Interviewer: The target is a VOC domain-containing protein from Pseudomonadota.

Target sequence: MKVAHVALWTADLAEQAAFWQEFFSAQVGEKYVSQNRPGFESHFVQLSEGASIELMTLPVLADALTNKEGCGWAHVAISVGSKADVEALASKAAERGILVAPPRMTGDGFYEAIVSDPDGNLIEITSD

Starting minibinder: GPDDPFSPEVLERNRQKIEAIEPLQKIRRRLKRMAQSADGDIAAILIAMAEEVRAIIRAVRRLN

Predicted complex (target, then binder):
């Protein structure tokens, strides 16, 4: 078994797709427009390897949770290369005002930072 | 170096921006949601207001 993809809801599909392309240099697939669910649109986003990310929108979405430390999915973690690569991306996030937590060694031996996407979802960037 | 990207000042500025943007995104999403069920003239106004909020969000991100 493997993770095929993870999915997120976004209120602005174009903005979210641009974020993945610009910040992670991700490959953004063609927009899918559902025939079965009116107003549903999505992009699949591919990194160099691993699970894809499905960006989804509907015309009407519930508000996102304000407190991100609740029960449920907390974040996705993206392995971005070396510790220097983590630092470079975290510095870029700091310049853009989206750095949630600066790079640090975790107790389980990872070097990681936390960034926020356009919808307030947490993304952990970690060393290989 | 002299430009520490993770200084206390930089981290505090990031925290403030994230905290300011979160409620602005909620307002923007609510305006877009309301526009889906509003009459044409009112829907156009709500969409325009949502774009104004988006412009404020972009301005907050660019502050230094």
């Amino acid at each position: 078994m493997k993770v095929a993809h993870v999915a997120l809801w976004t209120a602005d599909l174009a903005e979210q797709a641009a974020f993945w392309q610009e910040f992670f240099s991700a490959q953004v697939g063609e927009k899918y427009v559902s025939q079965n669910r009116p107003g549903f649109e999505s992009h699949f986003v591919q990194l160099s390897e691993g699970a894809s990310i499905e960006l989804m929108t509907l015309p009407v979405l519930a508000d996102a949770l304000t407190n991100k430390e609740g029960c449920g999915w907390a974040h996705v973690a993206i392995s971005v290369g070396s510790k220097a690569d983590v630092e470079a991306l975290a510095s870029k996030a700091a310049e853009r005002g989206i750095l949630v937590a600066p790079p640090r060694m975790t107790g389980d031996g990872f070097y990681e930072a936390i960034v926020s996407d356009p919808d307030g979802n947490l993304i952990e960037i970690t060393s290989d | 170096g002299p430009d520490d990207p993770f200084s206390p000042e930089v981290l505090e500025r990031n925290r403030q921006k994230i905290e300011a943007i979160e409620p602005l995104q909620k307002i923007r999403r609510r305006l877009k949601r309301m526009a889906q069920s509003a009459d044409g003239d009112i829907a156009a106004i709500l969409i325009a207001m949502a774009e104004e909020v988006r412009a404020i969000i972009r301005a907050v991100r660019r502050l230094n």

Every structure and every effect on binding discussed here comes from computational prediction, not measurement.

The first variant is R30M. What happens?

Designer: R30, on the binder's first helix, forms a salt bridge with target D63. With methionine there, predicted affinity is about unchanged, so the starting design remains the current lead. M30 finds no stable partner, and the salt bridge from binder R29 to target D119 also disappears, suggesting that both charge pairs are dispensable.

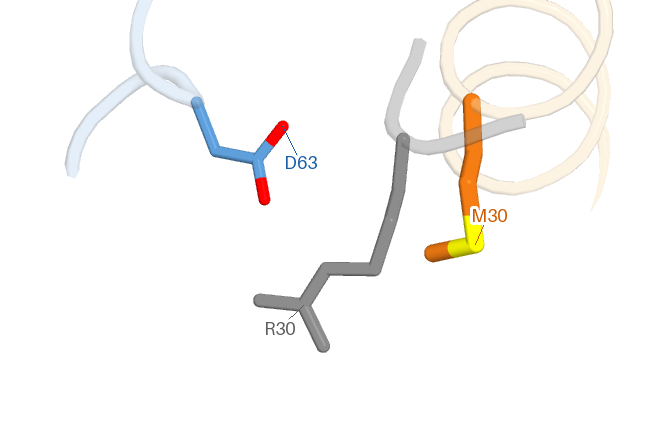
R30M beside target D63, with the old side chain in gray, the new one in orange and target residues in blue. Here and below, any dashes link polar atoms that lie close in one sampled model; a bond that most other predictions lack is treated as absent in the text.

Interviewer: What about L11G?

Designer: L11, also on the first helix, rests against target P102. This variant underperforms badly in silico and has no reliable bound pose. Glycine removes the hydrophobic side chain and tends to loosen a helix, and either effect could be responsible.

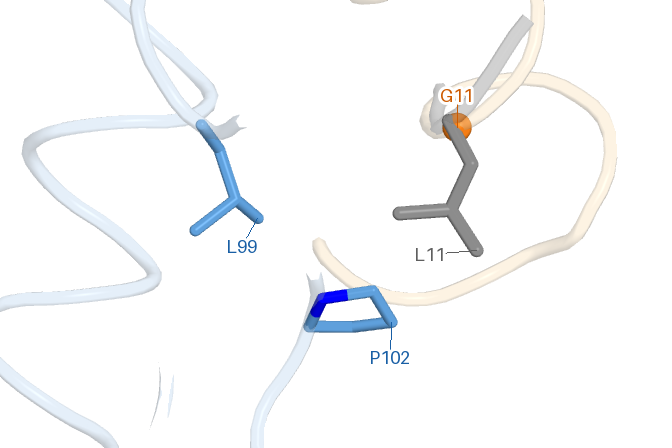
L11G near target L99 and P102.

Interviewer: How does F6L+E22L fare?

Designer: F6 reaches from a binder loop into a patch formed by target A90, S91, L99, P102 and P103, while E22 on the first helix only grazes target L65 and T66. Predicted affinity decreases. The binder's placement becomes uncertain, so I can't describe new contacts. Leucine may cover that broad patch less well than an aromatic ring, but the two mutations aren't separated here.

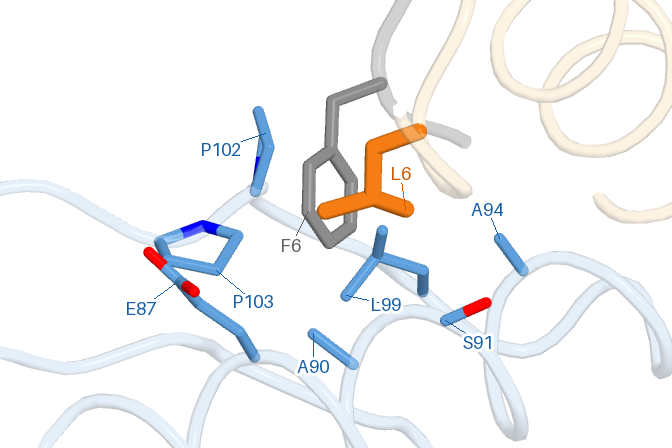
F6L among target A90, S91, L99, P102 and P103.

Interviewer: And Q25M+K32R?

Designer: Both first-helix residues hydrogen-bond to the target backbone, Q25 at target P118 and K32 at target A11. The variant runs about level with the current lead in silico and isn't kept. R32 preserves its bond, while M25 lies against target P118 and D119. Nonpolar contact may compensate for the lost hydrogen bond, though contacts also shift elsewhere.

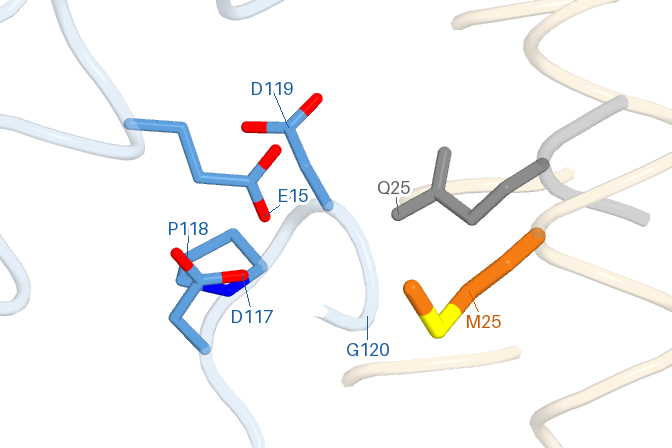
Q25M beside target P118, D119 and G120.

Interviewer: What does F6S+E22Q do?

Designer: It replaces the ring on the patch around target L99 and P102, along with the glutamate skimming target L65 and T66. The variant underperforms in silico, with no dependable pose. Small, polar serine would probably leave that largely nonpolar patch uncovered, although E22Q may contribute too.

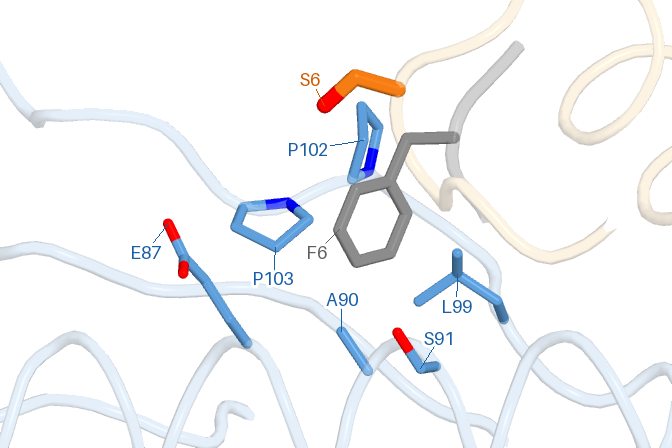
F6S with target A90, S91, L99, P102 and P103.

Interviewer: How about I18V+R33M?

Designer: Both are on the first helix. I18 sits against target I98 and V100. R33 leans on target V60, hydrogen-bonds to the backbone of target L61 and pairs with target D63. Here predicted affinity decreases. V18 touches target G97 instead, and M33 only rests on target L61. Methionine cannot reproduce arginine's polar interactions and valine has less reach than isoleucine, so either could account for the drop.

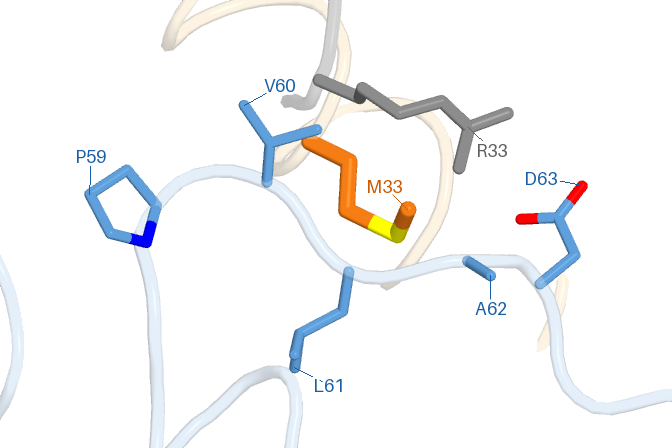
R33M alongside target V60, L61 and D63.

Interviewer: What happens with E22K+R61H?

Designer: E22 has only its glancing contact with target L65 and T66, whereas R61, on the second helix, forms a salt bridge with target E15. Predicted affinity decreases sharply, and the binder can't be placed with confidence. Histidine, shorter and mostly uncharged, is likely a poor partner for that glutamate. The charge reversal at binder position 22 might also hurt, on a helix already rich in positive residues.

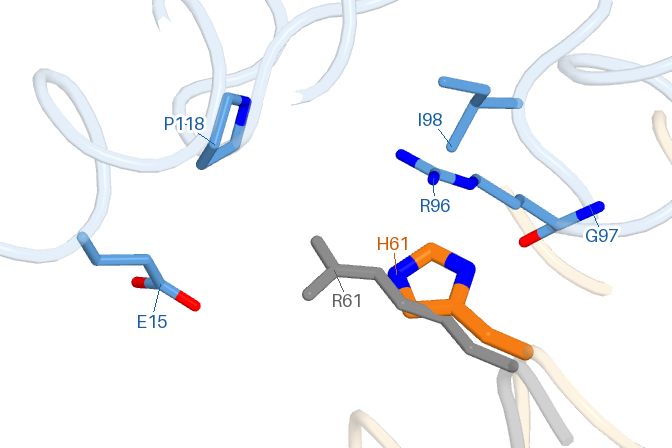
R61H near target E15, R96 and P118.

Interviewer: And V10M+N14L?

Designer: On the first helix, V10 just brushes target A94. N14 hydrogen-bonds to the backbone of target A94, I98 and L99 and nestles against target G97. The pair underperforms by a wide margin in silico, leaving no trustworthy pose. Leucine is close to asparagine in size, but its side chain can't form hydrogen bonds. That is a plausible cause, though the larger M10 could matter as well.

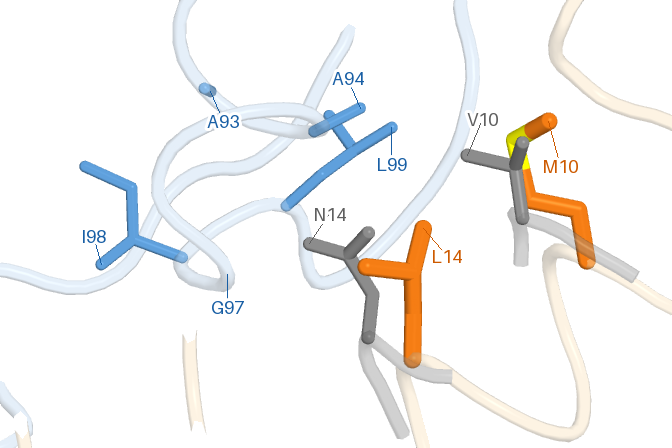
V10M+N14L by target A94, G97, I98 and L99.

Interviewer: What comes of E22L+R29Q?

Designer: E22 skims target L65 and T66, and R29, further along the helix, touches target A11 and forms a salt bridge with target D119. This variant outperforms the starting design in silico and becomes the current lead. L22 lightly touches target D119 and G120, and Q29 stays against target A11 without the bridge. Elsewhere, binder K17, I18 and R28 gain contacts with target G97, S116 and A11 respectively, though R28 loses its bridge to target E15. Removing a negative charge near target D119 may help, but neither mutation can take sole credit.

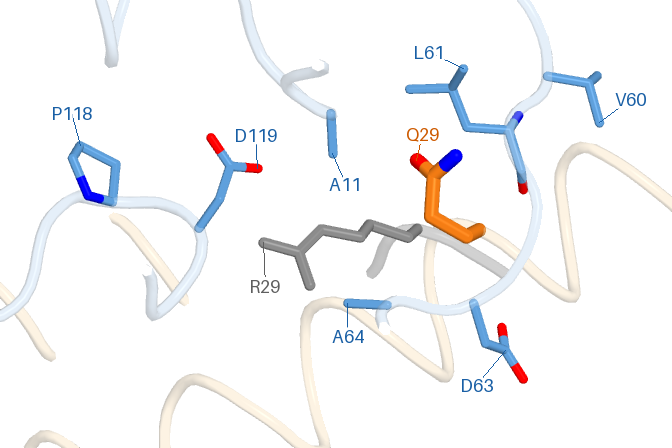
R29Q with target A11, P118 and D119.

Interviewer: From that design, what does N14G+R33G do?

Designer: It removes the side chains that hydrogen-bond to the target backbone at two separate places, N14 around target I98 and R33 at target L61. There is a large decrease in predicted affinity. The binder shifts position, with G14 hardly reaching target G97 and G33 hardly reaching target V60. Lost anchoring and a more flexible helix probably both contribute.

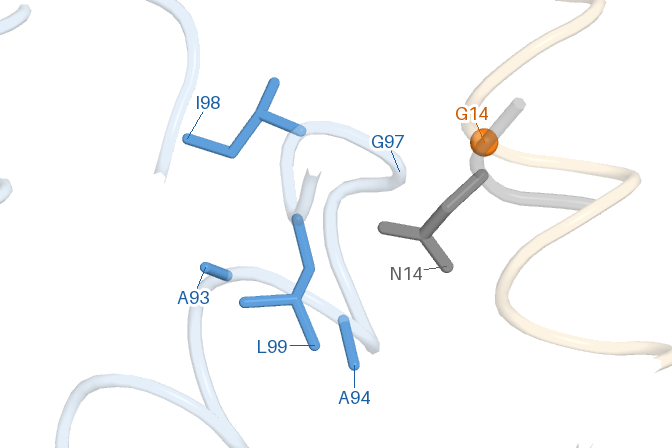
N14G next to target A94, G97, I98 and L99.

Interviewer: What about Q25F?

Designer: In the current lead, Q25 makes only faint contact with target A11 and P118. Phenylalanine underperforms severely in silico, and no convincing pose emerges. Methionine was tolerated here in an earlier pair, so I suspect the ring's rigid bulk more than the loss of polarity.

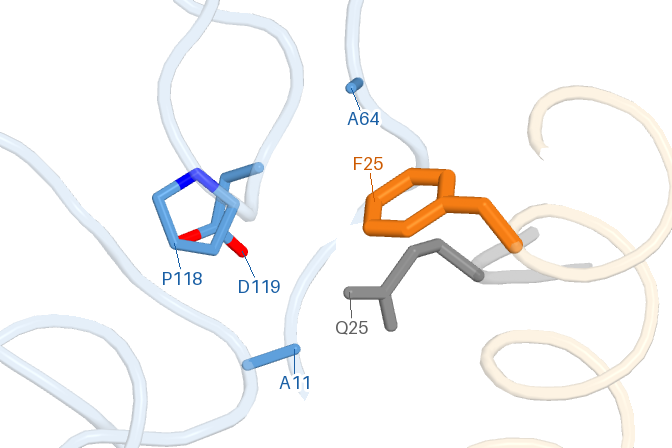
Q25F near target A11, P118 and D119.

Interviewer: How does K17Y+I18E compare?

Designer: K17 lies against target G97, and its helix neighbor I18 against target I98, V100 and S116. Predicted affinity decreases steeply, and the bound arrangement is uncertain. Pressing a charged glutamate onto a mostly hydrophobic surface is likely costly, although the tyrosine may share the blame.

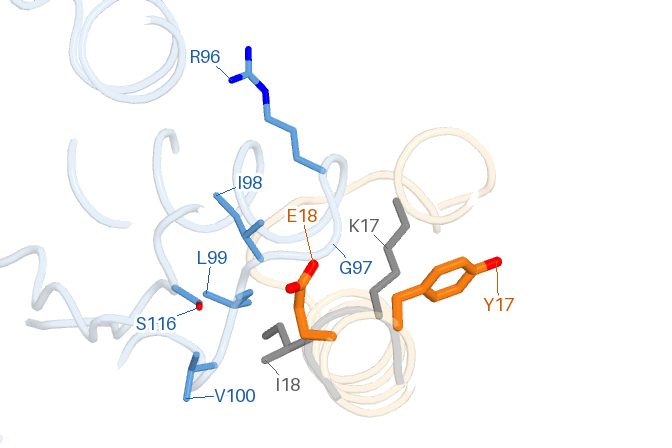
K17Y+I18E laid onto the earlier design's pose, with target G97, I98, V100 and S116.

Interviewer: And Q29L+K32F?

Designer: Q29 touches target A11, and in the current lead K32 hydrogen-bonds to the backbone of target P59. Predicted affinity increases, so both mutations are carried forward. L29 stays on target A11, while F32 only skirts target P59 and V60. On the binder's second helix, R54 settles against target D12 and R61 against target E15, which R58 stops pressing on. Leucine may suit the alanine's methyl group better than glutamine does, but its effect can't be separated from that of F32.

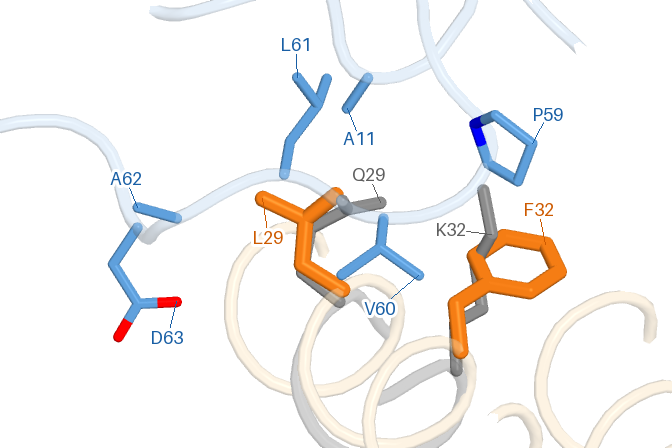
Q29L+K32F beside target A11, P59 and V60.

Interviewer: What is the result for F6L+L22M?

Designer: F6 still covers the patch around target L99 and P102, and L22 grazes target D119 and G120. In silico, the variant greatly underperforms the current lead and lacks a reliable pose. Every replacement of F6 so far accompanies a loss, which points to the ring, though each also comes with a mutation at binder position 22.

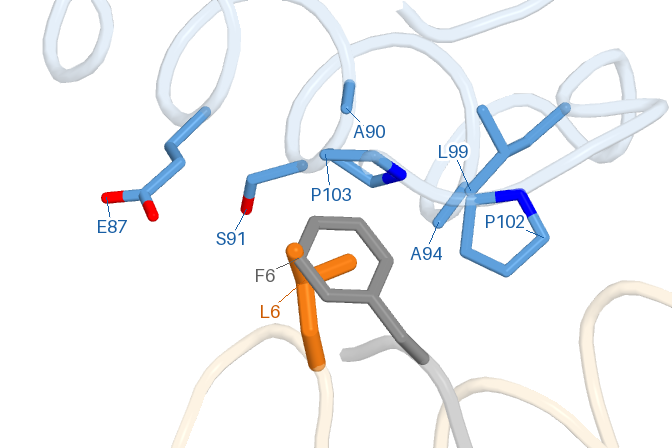
F6L facing target A90, S91, L99, P102 and P103.

Interviewer: How about I18V+F32L?

Designer: I18 now contacts target I98 and S116, and F32 sits at the edge of target P59 and V60. Predicted affinity decreases a great deal. Yet V18 and L32 keep the same partners as the residues they replace, so the contacts don't explain this result.

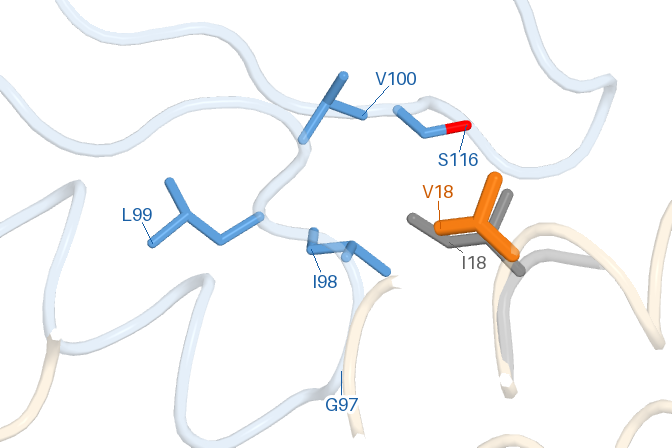
I18V near target I98, V100 and S116.

Interviewer: What does P5V+R33V give?

Designer: P5, in the binder's opening loop, scarcely meets target S91 and A94, while R33 engages target V60, L61 and D63. The variant underperforms heavily in silico, with no well-defined pose. Valine can supply neither arginine's salt bridge nor its side-chain hydrogen bond, a likely cost. Losing proline might also loosen the loop that carries binder F6.

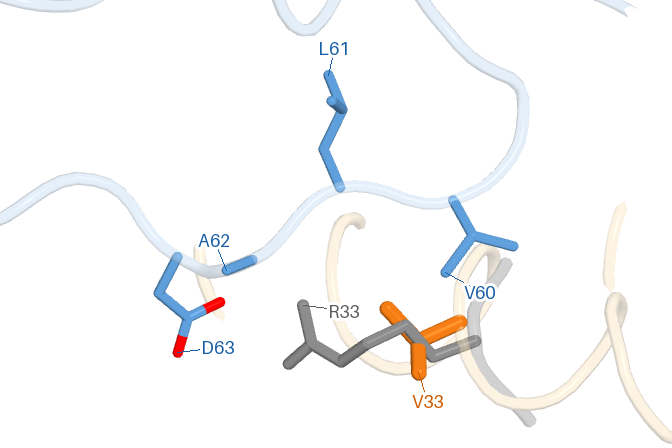
R33V laid onto the earlier design's pose, with target V60, L61 and D63.

Interviewer: And P23A?

Designer: P23 sits within the first helix and has no consistent contact with the target. The alanine variant outperforms the current lead in silico and takes its place. A23 has no consistent contact either, but binder L22 now sits firmly against target D119 and G120, and binder Q25 rests on target A11, giving up a hydrogen bond to the backbone of target P118. Proline interrupts a helix's backbone hydrogen bonding, so alanine probably gives a more regular helix that positions its neighbors better.

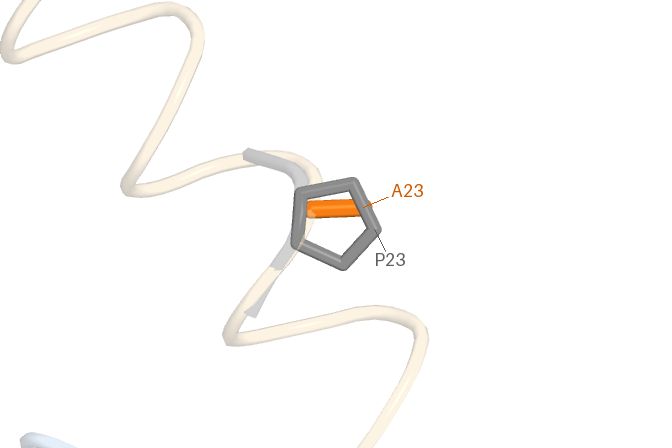
P23A, with no target residue close enough to be drawn.

Interviewer: Which design comes out best overall?

Designer: That one, which carries E22L+P23A+R29L+K32F relative to the start. It far outperforms the starting design in silico, and its interface is predicted with confidence.

Its sequence: GPDDPFSPEVLERNRQKIEAILALQKIRLRLFRMAQSADGDIAAILIAMAEEVRAIIRAVRRLN

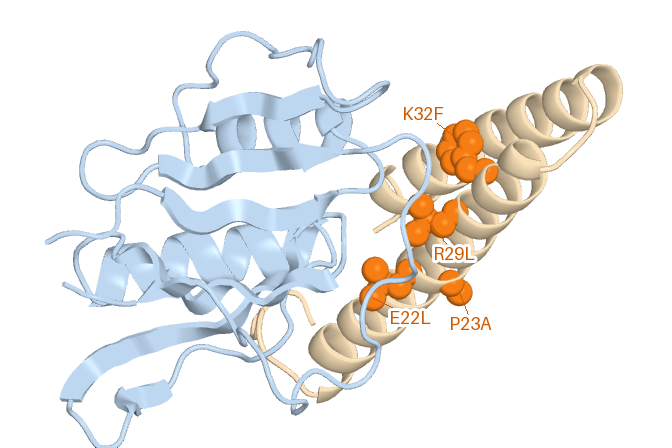
The whole final complex, with the target in pale blue, the binder in pale orange and side chains that differ from the start as orange spheres.

Interviewer: So what does this target want from a binder?

Designer: The predictions favor a long, unbroken helix that mixes hydrophobic contacts with well-placed polar side chains, though much of the evidence comes from paired mutations. At one end, they favor aromatic F6 and nonpolar L11 around target L99 and P102, N14 for hydrogen bonds to the target backbone, and isoleucine at binder position 18 against target I98. At the other, they favor R33 reaching target L61 and D63. From the second helix, R61 supplies a positive partner for target E15.

Along the first helix, the best design has leucines at positions 22 and 29, facing target D119 and A11 respectively, helix-friendly alanine at 23 and phenylalanine at 32. The salt bridges from binder positions 29 and 30 appear optional.

The predictions argue against proline at binder position 23, glycine at the helix's contact positions, a bulky ring at 25, a smaller side chain at 6, a shorter or charged one at 18, and anything that gives up the hydrogen bonds of N14 or R33.